Side-chain swaps in a minibinder against a Triticinae protein kinase

Target, a non-specific serine/threonine protein kinase from Triticinae (possibly a single domain of it): MDKMLRKLGWSAARRRQQGESSRGNNTHTVSPRPLTFHLLEEITNGFSENRKLGTGAYGTVYKGEHKDGEKIAVKMLHDILGLDNEQFEKEYFNLADLDHKNIVRLVGYCYETRRECVPYDGRMVFADITKRALCFEYMRNGGLDKCLSDETSGHDWCTRYSIIKGICEGLKYLHEELEYPMYHLDLKPANILLDEKLMPKIADFGLSRFFRGEQSQITKSAIGTQ

Starting design, an 80-residue minibinder: MNVKEIGIAGLKEMAKDPKYRAIVQMYVDDIENNGKEDITENELFKSVVALAMDLYKEDGDAPLPKVIELLPNYKEKLMQ

Computed backbone of the complex, before any changes:
């Protein structure tokens, strides 16, 4: 059986040996895998409403589930005013090289353009229709904002402390451990996702920016009036 | 001592640092003046998360170890 999902890196990402043994003296990054739109339709049951995890300004996120139980989050980008390609590329390049336990991992993408016959101005015309998606590791426990409002979650202070520590470690990675610091610029509890072990991961890098040294310091000084 | 009092005491300890006093004091004031006798642990945790994010915007990651160290964990000997 040809397992297209093995090209997604799902099986490799689940195997802990990759995180430990592949960090020797050479740089090893797992590039996001190209995925077909057909595969995304299949694993989300046609982007059904009961698979929807959330909707934002730039896209809608769905739970994708392969028949063998493997799960990913599928963010389908909205087609807004011709800016959707820029948003896709920005978020892709912000995330593609990040590798930290407290940063959500981009595992795949879809970018397919097909020429389709569509209605326009009372006529049928051929147009290029582009489907854009970013695919992430699945975060079973959802957003921190939902966790904070759910009285039945019942997290003790030990767990809460670990969540705050993980957020801080993720922020430290973005600011201190990259060649150029990255500032998230839309950091809020809804953008902190929790995995099955309640490990926090920073998500939604569509607004993030890299800063190259002195301009970051100058900006901080100028912000003193704000 | 209830959750509101514990949270305020920890935040006031951090507010002694003049660099962060203004930001931290806003969180102290929000909790003190919320019209409630107590708050839940989740409500305090939400405030501490928001504070950590606001301090990151102000001074990058420099204040984050202090946020972690100032959290009231005297009963959280961890792994009780």
């Amino acid at each position: 059986m040809d397992k297209m999902l093995r090209k997604l890196g799902w099986s490799a990402a689940r195997r802990r040996q990759q995180g430990e043994s592949s960090r020797g003296n050479n740089t090893h990054t797992v590039s996001p895998r190209p995925l077909t739109f057909h595969l995304l339709e299949e694993i989300t049951n046609g982007f059904s409403e009961n698979r929807k995890l959330g909707t934002g300004a730039y896209g809608t996120v769905y739970k994708g589930e392969h028949k063998d139980g493997e799960k990913i989050a599928v963010k389908m980008l909205h087609d807004i005013l011709g800016l959707d390609n820029e948003q896709f590329e920005k978020e892709y390049f912000n995330l593609a090289d990040l590798d930290h336990k407290n940063i959500v991992r981009l595992v795949g993408y879809c970018y397919e353009t097909r020429r389709e016959c569509v209605p326009y101005d009372g006529r049928m015309v051929f147009a290029d229709i582009t489907k854009r998606a970013l695919c992430f590791e699945y975060m079973r426990n959802g957003g921190l904002d939902k966790c904070l409002s759910d009285e039945t979650s019942g997290h003790d202070w030990c767990t809460r402390y670990s969540i705050i520590k993980g957020i801080c470690e993720g922020l430290k990675y973005l600011h201190e451990e990259l060649e150029y610091p990255m500032y998230h610029l839309d950091l809020k509890p809804a953008n902190i996702l929790l995995d099955e072990k309640l490990m926090p991961k920073i998500a939604d890098f569509g607004l993030s920016r890299f800063f190259r040294g002195e301009q970051s310091q100058i900006t901080k000084s100028a912000i003193g009036t704000q | 001592m209830n959750v509101k009092e514990i949270g305020i005491a920890g935040l006031k300890e951090m507010a002694k640092d003049p660099k962060y006093r203004a930001i931290v004091q806003m969180y102290v004031d929000d909790i003190e003046n919320n019209g409630k006798e107590d708050i839940t642990e989740n409500e305090l945790f939400k405030s501490v998360v928001a504070l950590a994010m606001d301090l990151y915007k102000e001074d990058g990651d420099a204040p984050l170890p202090k946020v972690i160290e100032l959290l009231p964990n005297y009963k959280e000997k961890l792994m009780q």

The site on the target is mostly helical and hydrophobic. One helix presents W157, R160, Y161, I164, C168, L171 and H175, and beside it lie L144 and L148 and a loop carrying L187, K188 and P189. The binder covers this surface with its third and fourth helices. On helix 3, E41 forms a salt bridge with target R160, while F45, V48, V49, M53 and Y56 make a nonpolar stripe. On helix 4, L64, I68 and L71 follow the target helix from L171 back to Y161.

All structures and outcomes here are computed predictions, and none comes from a binding experiment. Each variant is compared with the working design, meaning the best one so far. Swaps are always in the binder, and residues numbered above 80 always belong to the target.

1. D61S+P72E changes two positions on helix 4 of the starting design. D61 rests against target H175, and P72 has no steady contact. Predicted affinity increases sharply, and both swaps enter the working design. S61 hydrogen-bonds to target H175 and E176, E72 lies against Y161 and hydrogen-bonds to it, and binder L71 now reaches W157. Removing a negative charge near E176 and a proline from a helix could each help, but their shares cannot be separated.

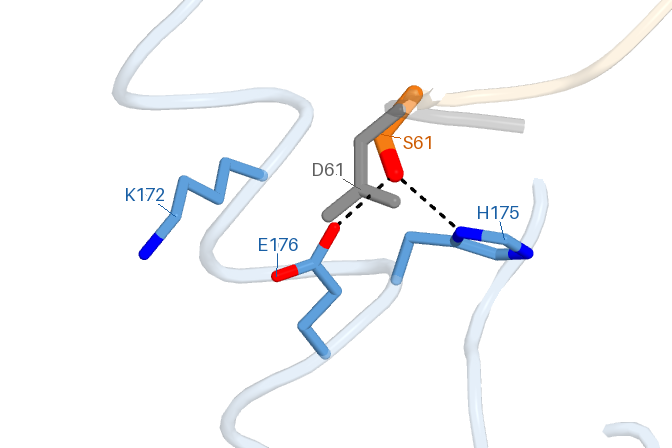
D61S beside target K172, H175 and E176, with the old side chain in gray, the new one in orange and target residues in blue. Each close-up shows one of several predicted models, with close polar atoms joined by dashes; the description keeps to bonds found in a majority of the models.

2. A50Y puts an aromatic ring on helix 3, where alanine makes no lasting contact with the target. The modelled interaction gets stronger, so the swap is kept. Y50 sits against target P189. Elsewhere, binder F45 reaches L144 and binder K57 hydrogen-bonds to the backbone of L187. Aromatic rings pair well with proline, and this one probably helps settle the helix against the target loop.

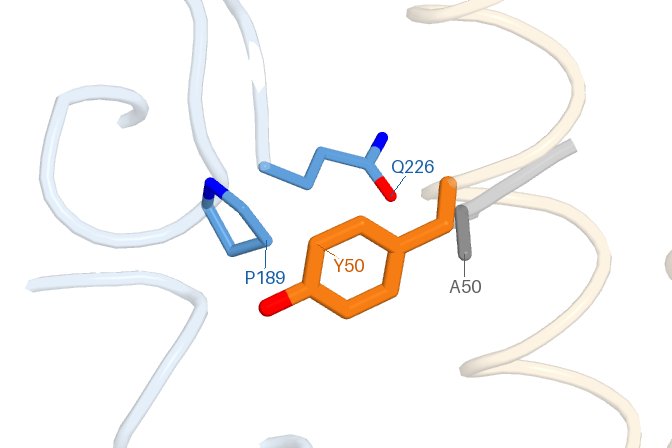
A50Y with target P189 and Q226.

3. V49N replaces a helix 3 valine nestled among target L144, L148 and I164. Predicted affinity is much lower. N49 retains only I164, and although a few contacts appear elsewhere, binder S61 loses its hydrogen bond to E176. The likely cost is burying a polar amide among aliphatic side chains that cannot hydrogen-bond to it.

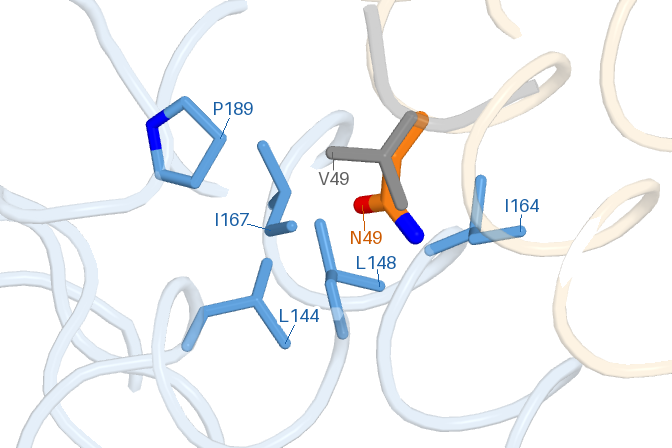
V49N among target L144, L148, I164, I167 and P189.

4. Y27S+K57D alters Y27 on helix 2, which has no steady target contact, and K57 on helix 3, which hydrogen-bonds to the backbone of target L187. The pair is predicted to be very damaging. Neither new residue engages the target. Aspartate cannot replace lysine as a donor to a backbone carbonyl, which may explain the drop, though losing Y27 could also disturb the binder's own fold.

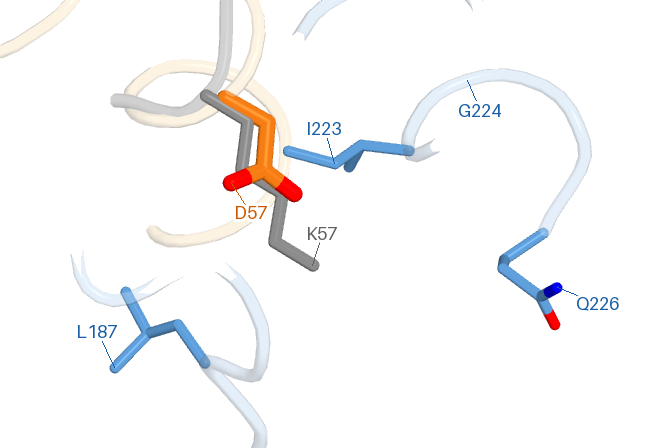
K57D near target L187, I223, G224 and Q226.

5. Y56N shrinks the helix 3 residue that leans on target L171. The modelled interaction gets far weaker. N56 still touches L171 and forms a hydrogen bond to H175, but neighbouring binder K57 loses its bond to the L187 backbone. A small polar group seems a poor substitute for a broad ring, which may also help position this end of the helix.

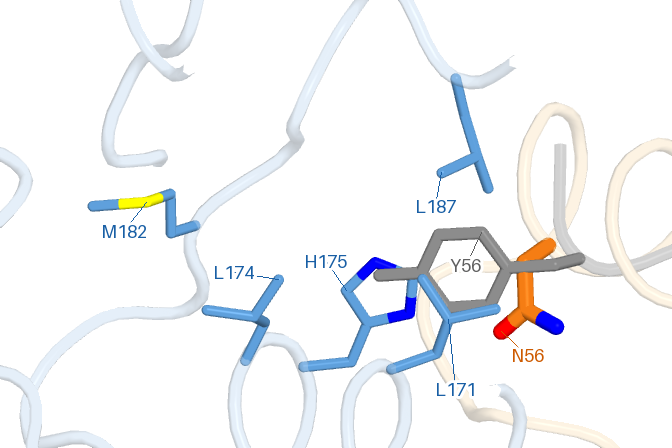
Y56N with target L171, L174, H175, M182 and L187.

6. E41L+F45Y changes residues a turn apart on helix 3. E41 lies against target W157, hydrogen-bonds to it and pairs with R160, while F45 sits among L144, L148, R160, I163 and I164. Predicted affinity decreases. L41 only grazes its neighbours, and Y45 picks up W157 but loses L144 and I163. The added hydroxyl may shift the ring within its nonpolar pocket, although the leucine could also be responsible.

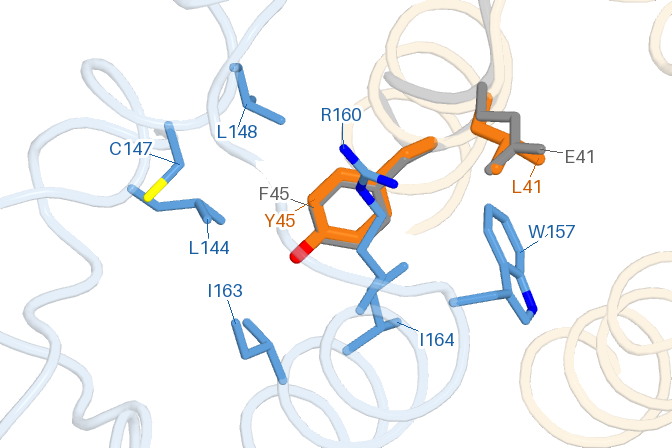
E41L and F45Y with target L144, L148, W157, R160, I163 and I164.

7. N42Y enlarges a helix 3 residue that hydrogen-bonds to the backbone of target L148. Predicted affinity is about the same, and the working design keeps N42. Y42 bonds to the backbone of L148 and S149 and spreads over D150 and E151. However, binder T40 loses its hydrogen bond to E151 and binder E41 its salt bridge, so gains and losses plausibly cancel.

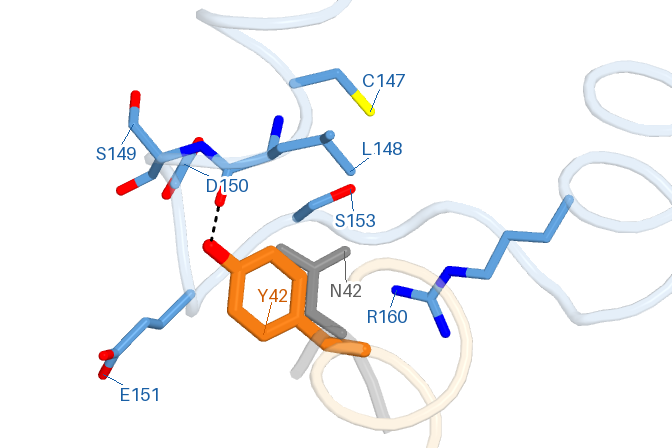
N42Y alongside target C147 through E151, S153 and R160.

8. E41F+V48F introduces two phenylalanines on helix 3, replacing the glutamate that engages target W157 and R160 and a valine that touches I164. Together they are predicted to be very harmful. F41 hardly reaches W157, and F48 gains no partner beyond I164. Either ring may be too bulky to fit usefully here, and the polar contacts of E41 disappear as well.

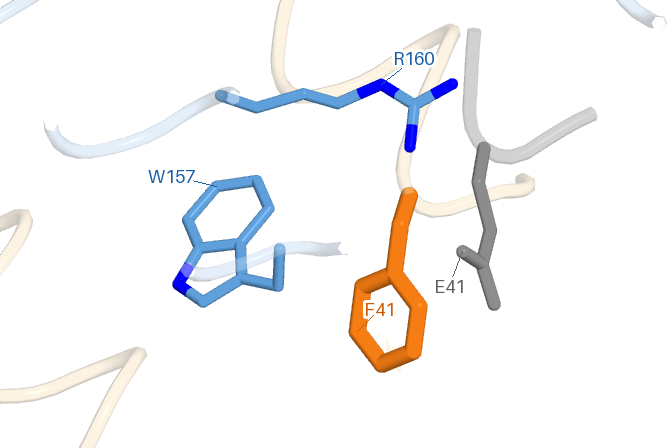
E41F next to target W157 and R160.

9. E41A trims the same glutamate, the partner of target W157 and R160, to a methyl group. The swap is predicted to be harmless, but brings no clear gain and is not kept. A41 stays against W157 without the hydrogen bond or salt bridge. Those bonds therefore look dispensable, which suggests that variants 6 and 8 suffer from their other swaps or from nonpolar bulk at position 41.

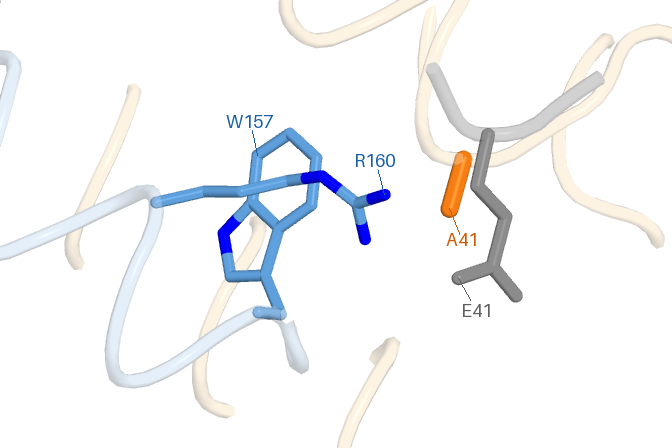
E41A next to target W157 and R160.

10. K46I exchanges a helix 3 lysine that lies along target L148 for a branched hydrophobic residue. Predicted affinity is lower. I46 still meets L148, while binder T40 loses its hydrogen bond to target E151. The contacts explain little, though a flexible, positive side chain may be better suited to the edge of this acidic loop.

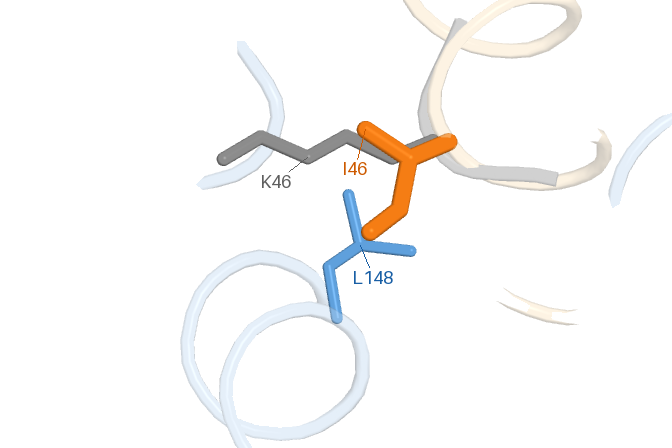
K46I with target L148.

11. V67M+L78K alters helix 4, where V67 just brushes target I164 and L78 rests on W157. The modelled interaction gets weaker. Neither M67 nor K78 holds a steady contact with the target. Loss of nonpolar cover on the tryptophan is a reasonable explanation, but an effect of the methionine cannot be excluded.

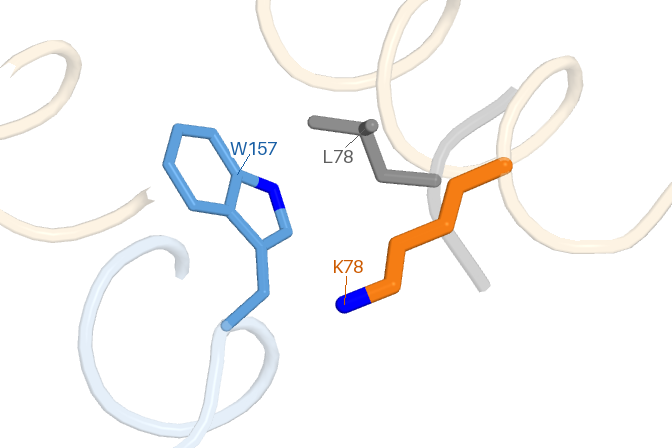
L78K near target W157, with the earlier binder overlaid on the new pose.

12. E41D+L71A shortens a side chain on each interface helix. E41 contacts target W157 and R160, and L71 touches W157, Y161 and I164. Predicted affinity is higher, and both swaps join the working design. D41 keeps the hydrogen bond to W157 without the salt bridge, and A71 still meets Y161 and I164. Binder V67 gains C168, while V49 loses I164 and E72 loses its bond to Y161. These changes do not readily explain the gain; perhaps shorter side chains let the helices seat more comfortably.

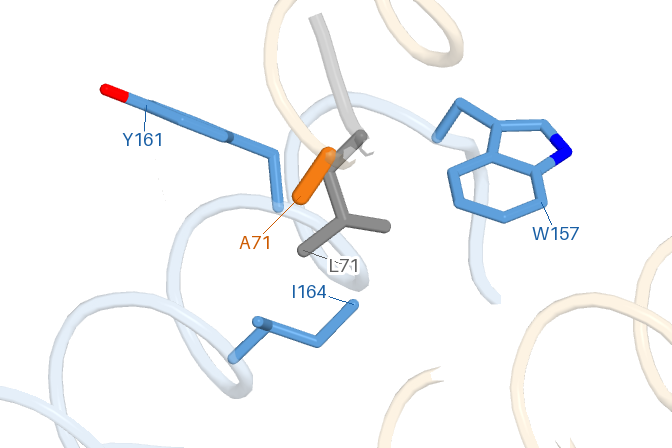
L71A with target W157, Y161 and I164.

13. A52L+L78P replaces a helix 3 alanine that scarcely reaches target C168 and the helix 4 leucine that covers W157. Predicted affinity decreases steeply. L52 presses against I167 and C168, P78 makes no steady contact, and the hydrogen bonds of binder residues 40 to 42 rearrange. Proline may disrupt the end of helix 4, and the larger residue at 52 may push helix 3 out of position.

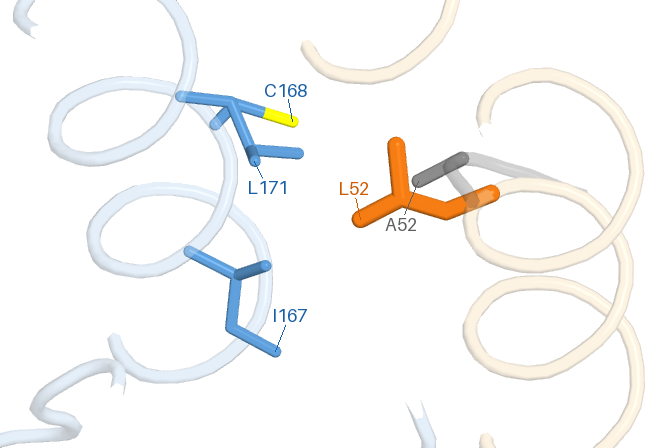
A52L facing target I167, C168 and L171.

14. E43F swaps out a helix 3 glutamate in only marginal contact with target E151. The modelled interaction is essentially unchanged, and E43 stays. F43 finds no steady partner, and binder F45 loses touch with W157. Position 43 seems too peripheral for either its charge or a new ring to matter much.

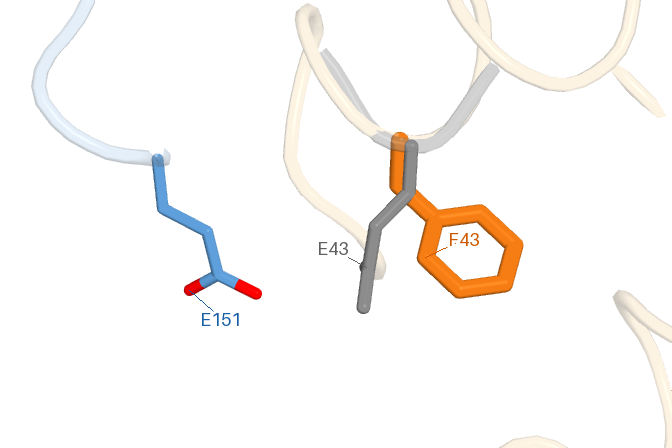
E43F near target E151.

15. M14F+D41E changes a helix 1 methionine with no steady target contact and lengthens the aspartate that hydrogen-bonds to W157. The combination is predicted to be tolerated, with no clear benefit, and is not carried forward. F14 remains off the interface, while E41 trades the hydrogen bond for a salt bridge with target R160. Either acid appears to serve, which hints that L71A matters more in variant 12, though M14F clouds the comparison.

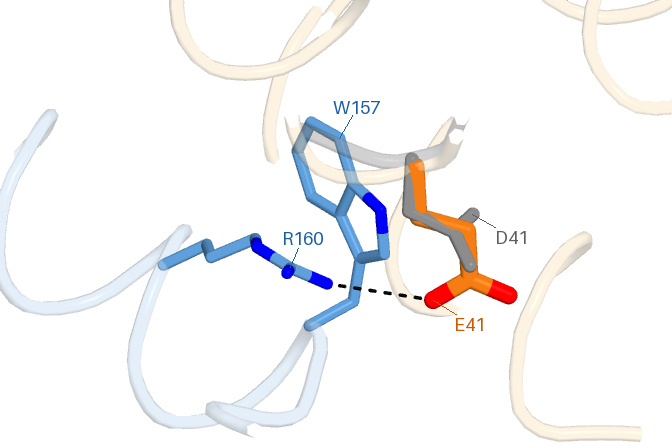
D41E next to target W157 and R160.

16. E43A+K75R removes the glutamate that skims target E151 and replaces a helix 4 lysine lying across W157, C158 and Y161. Predicted affinity holds about level, so the working design stands. A43 remains marginal, and R75 touches the same residues as the lysine. Both long, basic side chains can presumably lay their aliphatic stems along this aromatic patch.

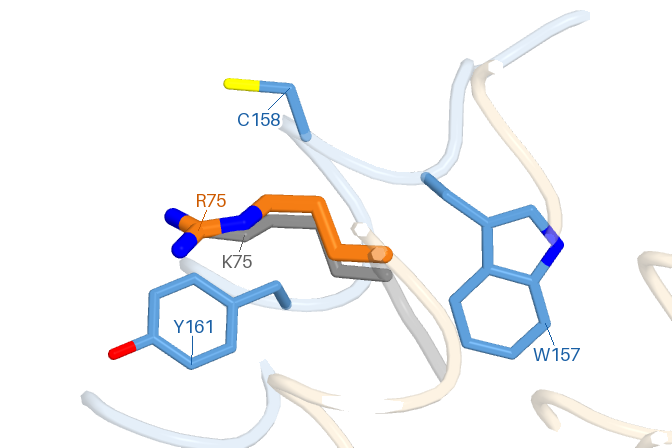
K75R with target W157, C158 and Y161.

17. N42Y+V49L enlarges two helix 3 residues. N42 now hydrogen-bonds to target R160 and the backbone of C147 and L148, and V49 touches L144 and L148. The pair is predicted to be harmful. Of those hydrogen bonds, Y42 keeps only the one to L148. L49 retains the valine's partners, but binder F45 loses L144, and T40 and D41 lose hydrogen bonds. Since N42Y alone is neutral in an earlier working design, crowding by leucine is a plausible but unproven cause.

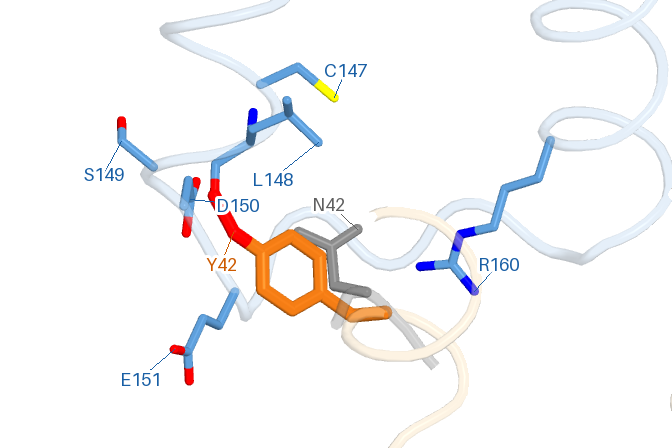
N42Y alongside target C147 through E151 and R160.

18. V49K puts a positive charge in place of the valine that meets target L144 and L148. Predicted affinity is far lower. The binder cannot be placed reliably on the target, so its new contacts are unknown. As with asparagine at this position, the likely problem is a polar group in a hydrophobic patch, here compounded by length and charge.

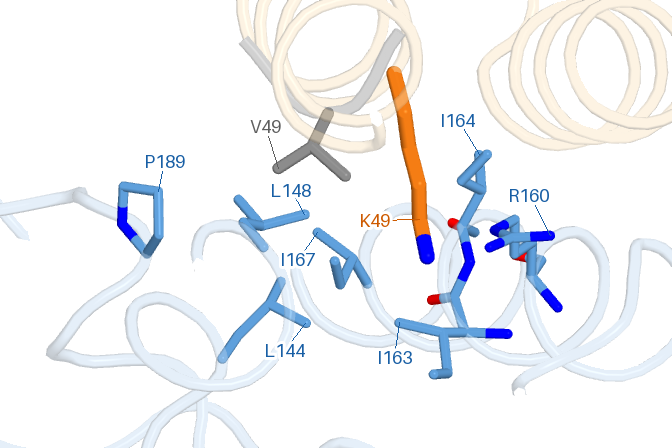
V49K overlaid on the earlier design's pose, among target L144, L148, R160, I163, I164, I167 and P189.

The best design overall is variant 12, which carries E41D+A50Y+D61S+L71A+P72E and has a much higher predicted affinity than the start. Its interface is modelled with confidence.

Final sequence: MNVKEIGIAGLKEMAKDPKYRAIVQMYVDDIENNGKEDITDNELFKSVVYLAMDLYKEDGSAPLPKVIELAENYKEKLMQ

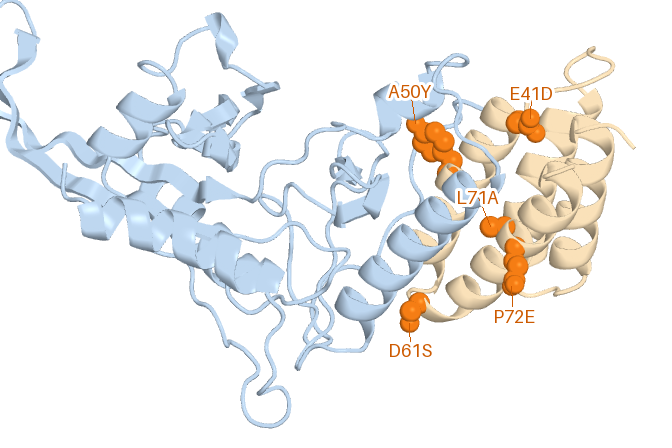
The final complex, with the target in pale blue, the binder in pale orange and side chains that differ from the start as orange spheres.

Against this target, the predictions favor a closely fitted hydrophobic stripe on binder helix 3. It consists of phenylalanine at 45 in the pocket around target L148 and I164, compact nonpolar residues at 48 and 49, and alanine at 52. Further along, Y50 and M53 meet the target loop around P189, Y56 covers L171 and H175, and K57 donates a hydrogen bond to the L187 backbone. On helix 4, they favor serine at 61 near target E176, nonpolar L64, V67 and I68 around C168, and alanine at 71 with glutamate at 72 against Y161. A long basic residue at 75 and leucine at 78 complete the cover over W157. Several of these preferences rest on paired swaps, and those at 53, 64 and 68 on contacts alone.

The rim is more forgiving in the models: position 41 accepts either acid or alanine, and 43 accepts very different side chains. The predictions argue most clearly against polar or charged residues at 49 and against trading the ring at 56 for a small amide, and they also disfavor isoleucine at 46. With less certainty, since these swaps come in pairs, they warn against extra nonpolar bulk at 41, 48 or 52, tyrosine at 45, an acid at 57, and lysine or proline at 78.